# Substitutions in a minibinder directed at bacterial lysine decarboxylase

The starting design was a 94-residue helical minibinder set against a bacterial lysine decarboxylase. All structures and binding outcomes described here were computed, not measured.

Target sequence: MSHHNHNRSVNRVTLIKNIAFFGDANIPESDPVYKEAFEVAKALAEHGYTIVNGGGPGVMNASTQGAEAGSGETISVTFYPKDAPGFEGRYLSNITDKEIITSNYIERMFKLMEHAHLFIIFKGGSGTMSEFGTAWVLANIYYGHHKPFILFGDFWIEIIDALKKNLNIDQKEMAVFEIITKKEEVCATIERFEKRLKQIKRAKIVQYKEGRAYTN

Starting binder: GSDDVAQLIAKIMVEEYEQSDYFRAFKRVLKEDPEFREEVAAIFRENGLDEDADEAENPEELSDFDFVVLFIILVALLGDDFFSMINDYAKRLS

The predicted pose of the binder on its target:
Amino acid sequence: MSHHNHNRSVNRVTLIKNIAFFGDANIPESDPVYKEAFEVAKALAEHGYTIVNGGGPGVMNASTQGAEAGSGETISVTFYPKDAPGFEGRYLSNITDKEIITSNYIERMFKLMEHAHLFIIFKGGSGTMSEFGTAWVLANIYYGHHKPFILFGDFWIEIIDALKKNLNIDQKEMAVFEIITKKEEVCATIERFEKRLKQIKRAKIVQYKEGRAYTN
Amino acid sequence: GSDDVAQLIAKIMVEEYEQSDYFRAFKRVLKEDPEFREEVAAIFRENGLDEDADEAENPEELSDFDFVVLFIILVALLGDDFFSMINDYAKRLS
């Protein structure tokens, strides 16, 4: 039995290691979305992925707890509440292996996206929608070296259909994410993104922190 | 309708970004400082983003969502250097 010979050259190099979780900060452990985020994070941790989140409650805490249950590494990116009184801030019960402290809410979001290689976006409120919009803009700018993302939940289907009808969205813009409705599909989806990114020409390395998306 | 969803997402993003001192300073400096506009446009053109450069040179024609998109791109291109750049220019406004 033979395989494609062109698939053997880079198997030990992994492009996707750090997975960021976004979603509702205001849900209890009994909420189905909390349970989904927990189980997805646990499965990813069991497969050797590192889990990244904003250090807050709800989906963020669910991803930390799931990763710990899967014996995985965790990273939080946080900020001090005094910079945004009344915002979710740092949730002291969300304790991770590493913590990156930032100055404000917007810096936290961009640092999360810098330190992650893929995002998973669960159901949430306006903050989650802002993260979705930011992730999509960034993925389009960096196409070919982009950070792909998963939209978790069937409710995303109608949202994306509405956007397609009202915006001039091309095939590349649709290729940077996948909608997943079953937790069992997440690892396979990440592996598909890994293969796509490895097949794209790697003439330059995009590093978010350095701010250089495209070079001549 | 489905155009309402796109407008709602844009409105949500504007409202979330308006909570940032950096974003508010970026809008003010881009509107008020011709040197900042020139430097931002040069960064965009250096990266092959000619349409974004043209937008940065004409901030009076931009919606609030247009400012959000430009801000996102500049954070992505420059990282922490962009925040430093905003602060430096904001100090020079009288």

The binder sat mainly on its first and fifth helices. The first ran from target Ala162 and Asn166, across target Met129 and Ser130, to target Ile106. The fifth covered a largely hydrophobic target patch comprising Phe110, Val137, Leu138, Ile141 and Tyr142. Each design was made from, and compared with, the best sequence so far, termed the parent sequence. All substitutions were in the binder.

## Ser2Thr

Ser2, at the start of helix 1, lay against target Ala162 and hydrogen-bonded to target Asn166. Predicted binding with Ser2Thr worsened. Threonine kept these interactions and also touched target Lys165, so the contacts did not explain the decline.

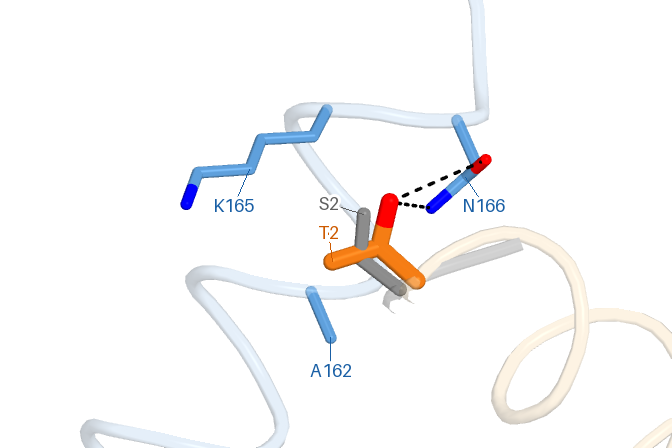
Ser2Thr beside target Ala162, Lys165 and Asn166, with the old side chain gray, the new one orange and target residues blue. Only one of the repeated predictions is pictured each time, with dashes for its possible hydrogen bonds; the text follows the consensus of the predictions, so the two can differ.

## Ile72Tyr + Ala76Lys

In helix 5, Ile72 packed against target Phe110, Thr134, Val137 and Leu138, while Ala76 touched target Tyr142 and formed a backbone hydrogen bond with it. The variant showed far poorer predicted binding and could not be placed reliably. Added bulk or charge may have disrupted the hydrophobic patch, but the substitutions were not tested separately.

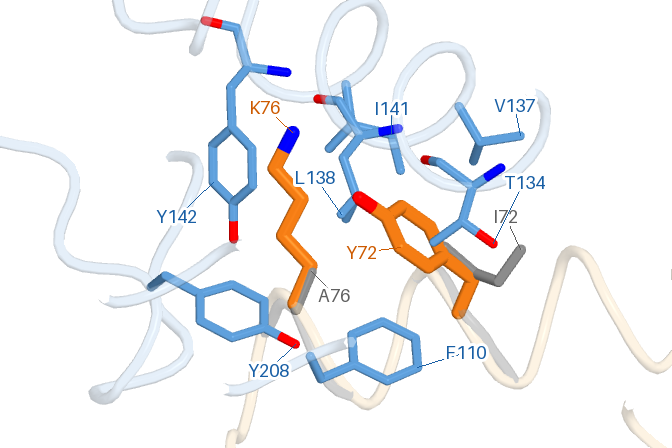
Ile72Tyr + Ala76Lys overlaid on the parent pose, near target Phe110, Leu138 and Tyr142.

## Ala6Gly + Glu16Asp

In helix 1, Ala6 touched target Leu167, and Glu16 hydrogen-bonded to target Ser126 and rested on target Ser130. In a word, the prediction was worse. The binder shifted, Gly6 only grazed target Leu163, and Asp16 hydrogen-bonded to target Tyr105 and Ser130. Glycine's low helix propensity or aspartate's shorter reach could have been responsible.

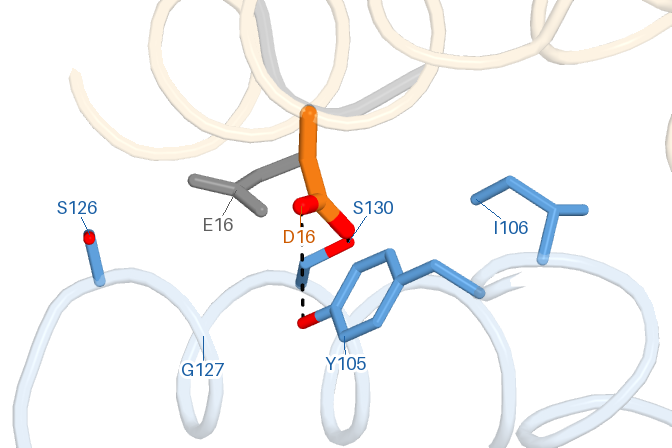
Glu16Asp with target Tyr105, Ser126 and Ser130.

## Ile9Phe + Asp52Tyr

Ile9, in helix 1, contacted target Met129 and Leu163; Asp52, in helix 4, had no consistent target contact. The binder bearing both substitutions was predicted to outperform the parent sequence, and replaced it. Phe9 kept the old contacts and reached target Phe132 and Gly133, although Ala76 no longer packed against target Tyr142. The ring plausibly filled a hydrophobic recess more completely. Tyr52 made no lasting contact, but an indirect contribution could not be excluded.

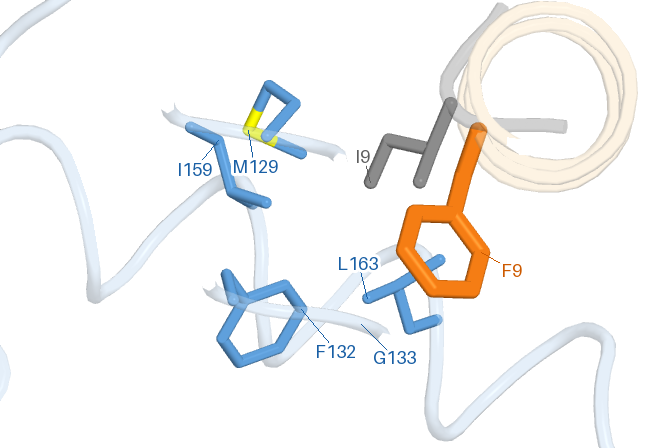
Ile9Phe among target Met129, Phe132, Gly133 and Leu163.

## Ala76Leu + Asp81Leu

Ala76 now only brushed target Phe110 and Leu138, and Asp81, in helix 6, had no persistent partner on the target. Set against the parent sequence, the variant's modelled binding was inferior. Leu76 reached target Leu138, Tyr142, Ala213 and Tyr214, while Leu81 remained unengaged. The binder moved, and hydrogen bonds from its Ser2 and Asp3 to target Asn166 were lost. Accommodating Leu76 may have cost these distant interactions.

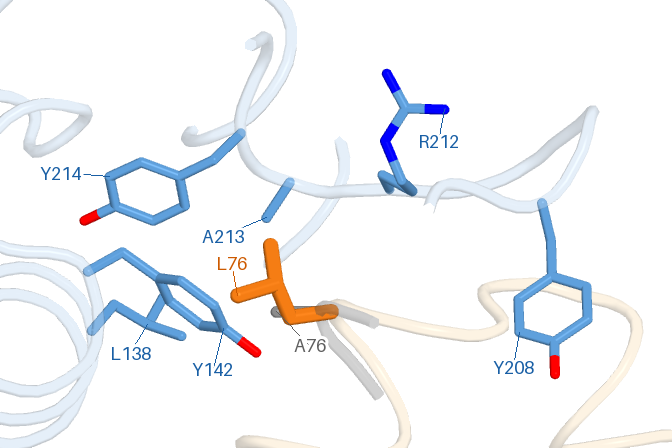
Ala76Leu with target Leu138, Tyr142, Ala213 and Tyr214.

## Ala76Gly

This design removed the Ala76 methyl group, which lay in marginal contact with target Phe110 and Leu138. Predicted affinity increased, and Gly76 was carried into the new parent sequence. The backbone hydrogen bond to target Tyr142 returned, although binder Asp3 lost its bond to target Asn166 and binder Val69 its contact with target Val137. The absence of a side chain probably eased the backbone's approach to the tyrosine.

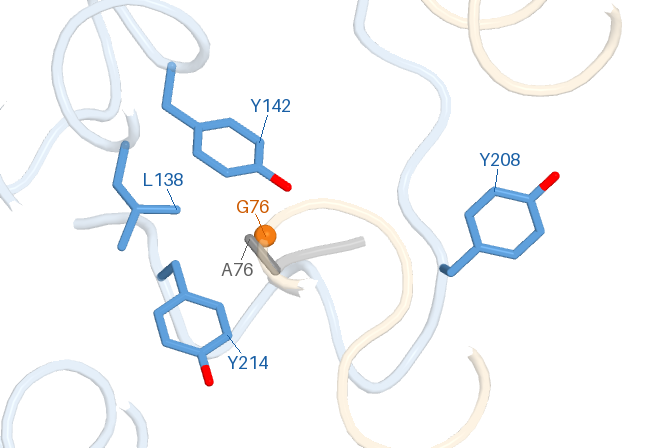
Ala76Gly near target Leu138 and Tyr142.

## Glu16Leu + Ile72Asn

Glu16 lay against target Ser126 and Ser130, and Ile72 against target Phe110, Thr134, Val137 and Leu138. Computed binding worsened sharply, and no dependable pose emerged. The pair removed a hydrogen-bonding group and put a polar amide on the hydrophobic patch; either could have contributed.

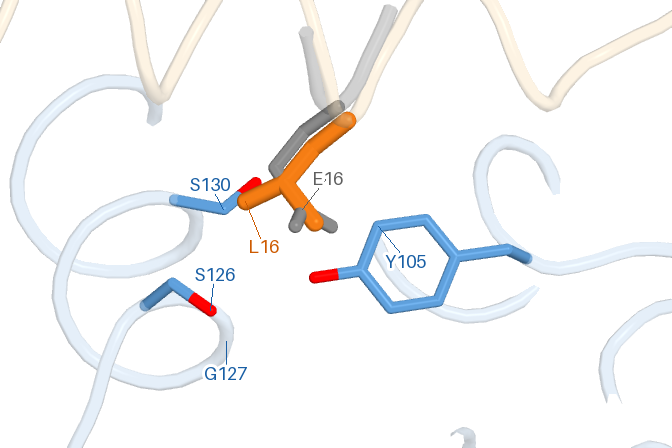
Glu16Leu near target Ser126 and Ser130.

## Glu16Arg

This substitution reversed the charge of Glu16, the hydrogen-bonding partner of target Ser126. The variant showed essentially unchanged predicted binding and was not adopted. Arg16 lay against target Gly127 and Ser130 without that bond, suggesting that neither the bond nor the negative charge was essential.

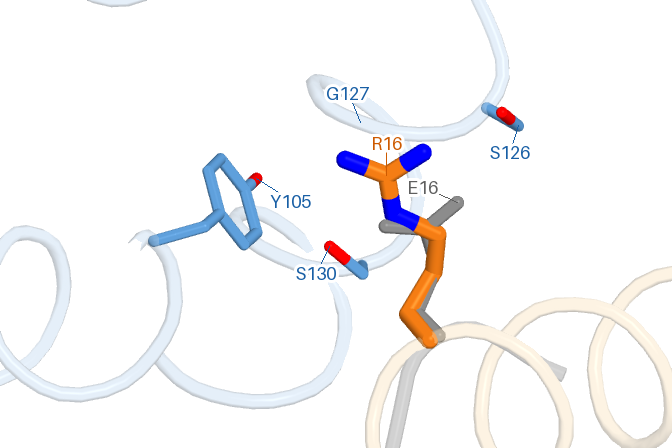
Glu16Arg with target Ser126, Gly127 and Ser130.

## Leu78Phe

Leu78, in helix 5, rested on Tyr208 in a target loop. The predicted effect of Leu78Phe was best summarized as neutral, and leucine was kept. Phe78 touched the same tyrosine, which apparently accepted an aliphatic or aromatic partner.

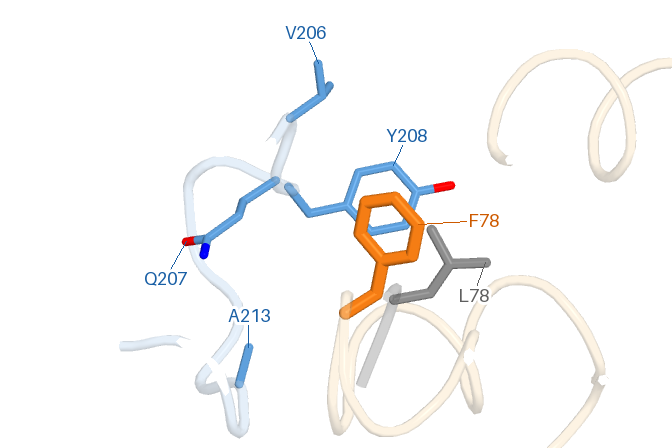
Leu78Phe beside target Tyr208.

## Ala6His + Glu16Tyr

In the parent sequence, Ala6 touched target Asn166, and Glu16 met target Ser126 and Ser130. The binder bearing both substitutions was predicted to underperform it. His6 added target Leu167. Tyr16 lost the Ser126 bond but spread across target Tyr105, Ile106, Met109, Gly127 and Ser130, with a backbone hydrogen bond to Tyr105. These broader contacts offered no clear reason for the decline.

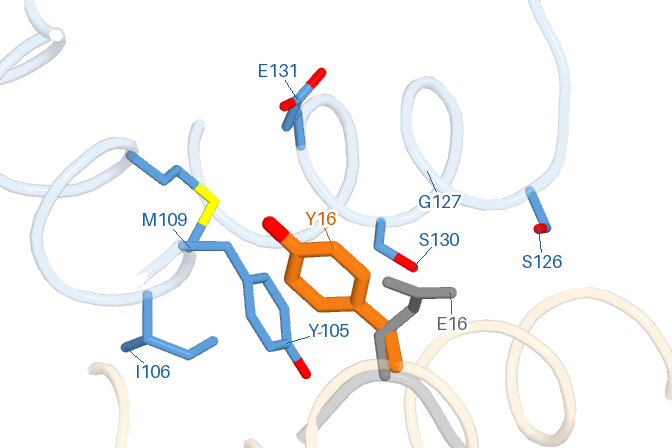
Glu16Tyr among target Tyr105, Ile106, Met109 and Ser130.

## Met13Glu

Met13, midway along helix 1, lay over target Ser130 and Gly133. Against the parent sequence, the variant's computed binding was far inferior. The pose shifted, and Glu13 hydrogen-bonded to target Ser130 and the backbone of target Thr134. These bonds probably could not repay the cost of removing a carboxylate from water.

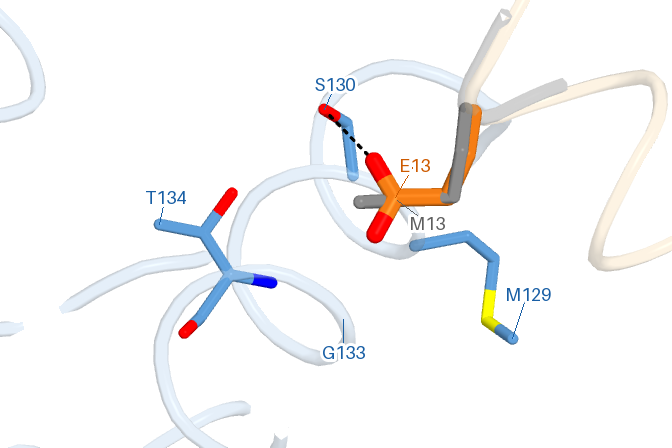
Met13Glu with target Ser130, Gly133 and Thr134.

## Asn47Phe + Gly76Met

Asn47, in helix 3, touched target Val206, and Gly76 made the backbone bond to target Tyr142. Predicted affinity decreased greatly. Phe47 merely skimmed target Tyr208. Met76 packed against target Phe110, Leu138 and Tyr142 without the hydrogen bond, and binder Tyr17 lost target Phe110, although binder Asp3 and Val69 regained their contacts. Crowding at position 76 was a plausible cause, but was not isolated.

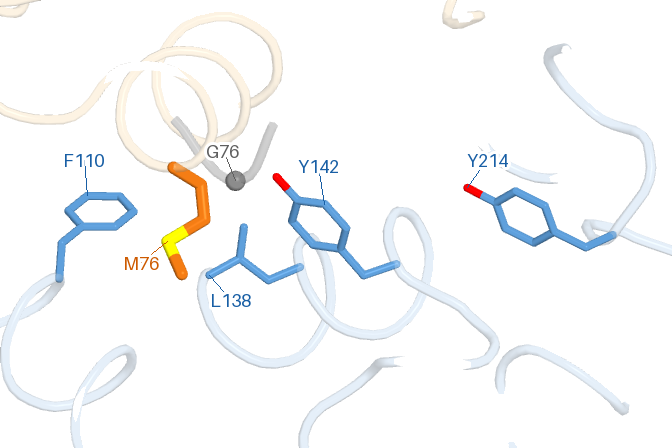
Gly76Met with target Phe110, Leu138 and Tyr142.

## Ile12Trp + Gly76Val

Ile12, in helix 1, touched target Ser126, while Gly76 was bonded to target Tyr142. Modelled binding with this pair worsened markedly. Trp12 added target Met129, binder Glu16 gained a bond to target Tyr105, and binder Val69 again met target Val137. Val76 contacted target Phe110 and Leu138 but lost the Tyr142 bond. This again suggested little room at position 76, though tryptophan may also have been costly.

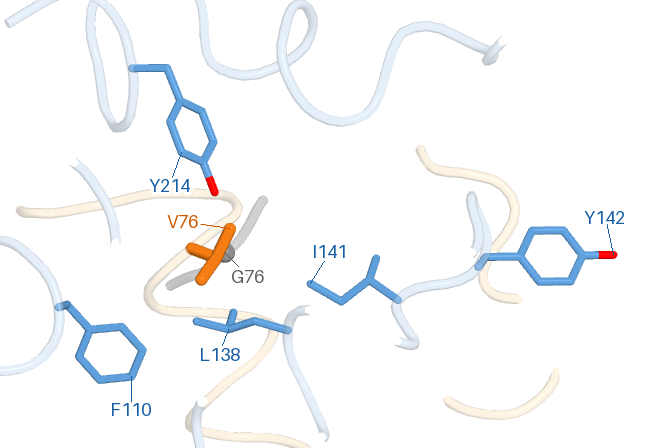
Gly76Val with target Phe110, Leu138 and Tyr142.

## Ile73Thr

Ile73, in helix 5, packed against target Ile141. The Ile73Thr variant showed about the same predicted binding, and the parent sequence was retained. Threonine preserved the contact, perhaps because it shares isoleucine's branched shape.

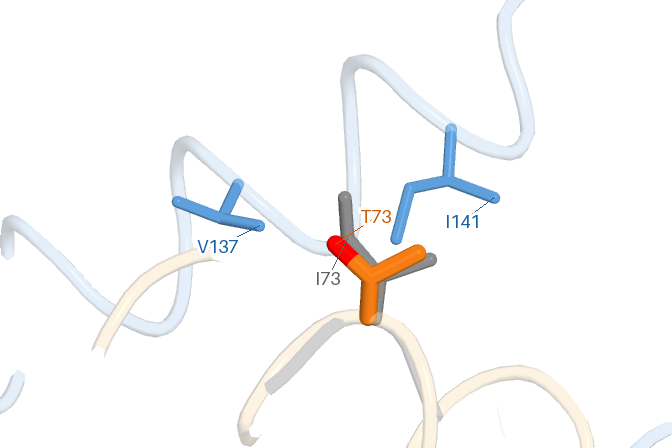
Ile73Thr beside target Val137 and Ile141.

## Val5Lys

Val5, early in helix 1, sat against target Ala162. In short, the prediction for Val5Lys was much worse. Lysine still touched Ala162, so the contacts gave no explanation. Its charge may have suited this nonpolar spot poorly.

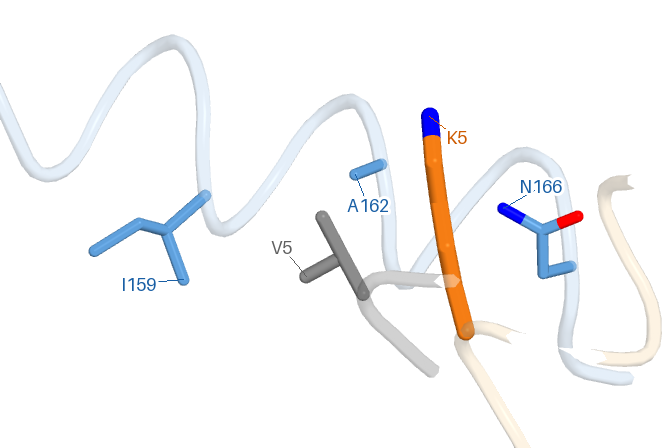
Val5Lys near target Ile159, Ala162 and Asn166.

## Met13Phe

This design replaced the flexible Met13, over target Ser130 and Gly133, with an aromatic residue. The binder bearing Met13Phe was predicted to underperform the parent sequence. Phe13 kept both contacts and added target Thr134, but a rigid ring may have conformed less well to the target helix.

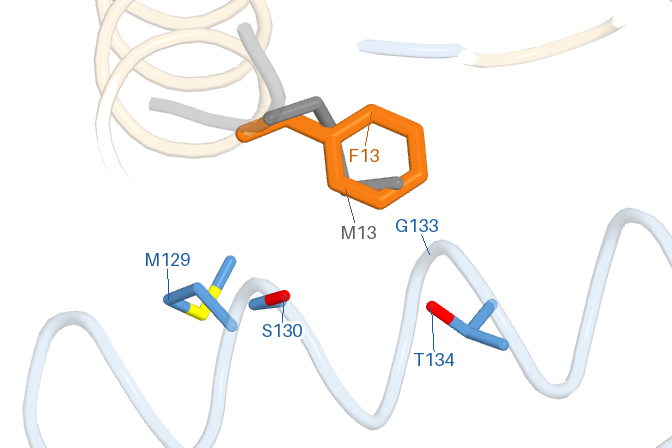
Met13Phe with target Ser130, Gly133 and Thr134.

## Met13His

Here Met13, against target Ser130 and Gly133, was exchanged for histidine. The variant's computed binding was far inferior to that of the parent sequence. His13 touched the same residues, and binder Glu16 gained a bond to target Tyr105. Histidine may have combined the drawbacks of rigidity and polarity, consistent with both polar replacements faring worse than phenylalanine.

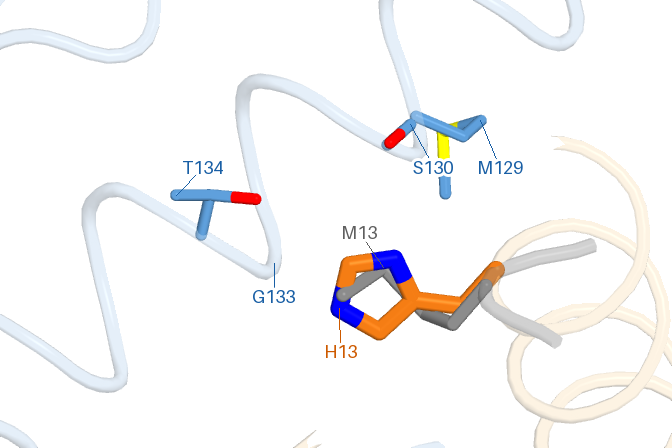
Met13His with target Ser130, Gly133 and Thr134.

## Ile9Phe + Asp52Tyr + Ala76Gly

The best design carried these three substitutions. It was predicted to bind far better than the starting design, with a confidently modelled interface.

Final binder: GSDDVAQLFAKIMVEEYEQSDYFRAFKRVLKEDPEFREEVAAIFRENGLDEYADEAENPEELSDFDFVVLFIILVGLLGDDFFSMINDYAKRLS

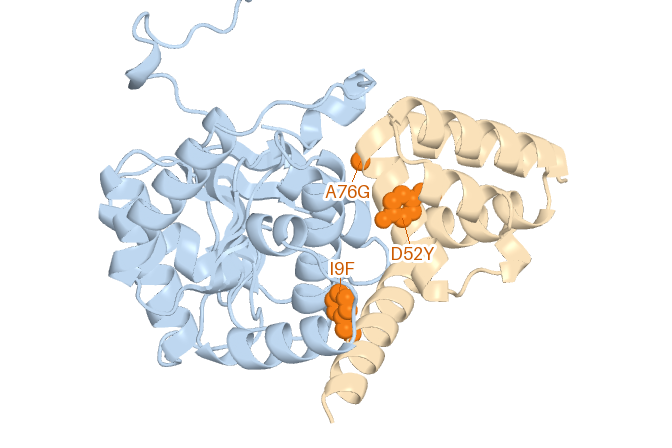
The final complex, with the target pale blue, the binder pale orange and the side chains differing from the start as orange spheres.

On binder helix 1, the predictions favored serine at position 2 beside target Asn166, valine at 5 against target Ala162, and flexible, nonpolar methionine at 13 over target Ser130 and Gly133. Phenylalanine at 9, among target Met129, Phe132 and Leu163, was favored in combination with binder Tyr52. Binder Tyr17, never varied, covered target Ile106, Met109 and Phe110 and hydrogen-bonded to target Thr134.

On helix 5, they favored glycine at 76, with its backbone bonded to target Tyr142, and retention of isoleucine at 72 on the hydrophobic patch, although that position was only changed in pairs. Arginine at 16, threonine at 73 and phenylalanine at 78 were tolerated without benefit.

The predictions disfavored lysine at binder position 5, polar or aromatic residues at 13, and every design with a residue larger than alanine at 76. Additional contacts alone were a poor guide, and the target appeared to reward side chains that fitted without displacing the two helices.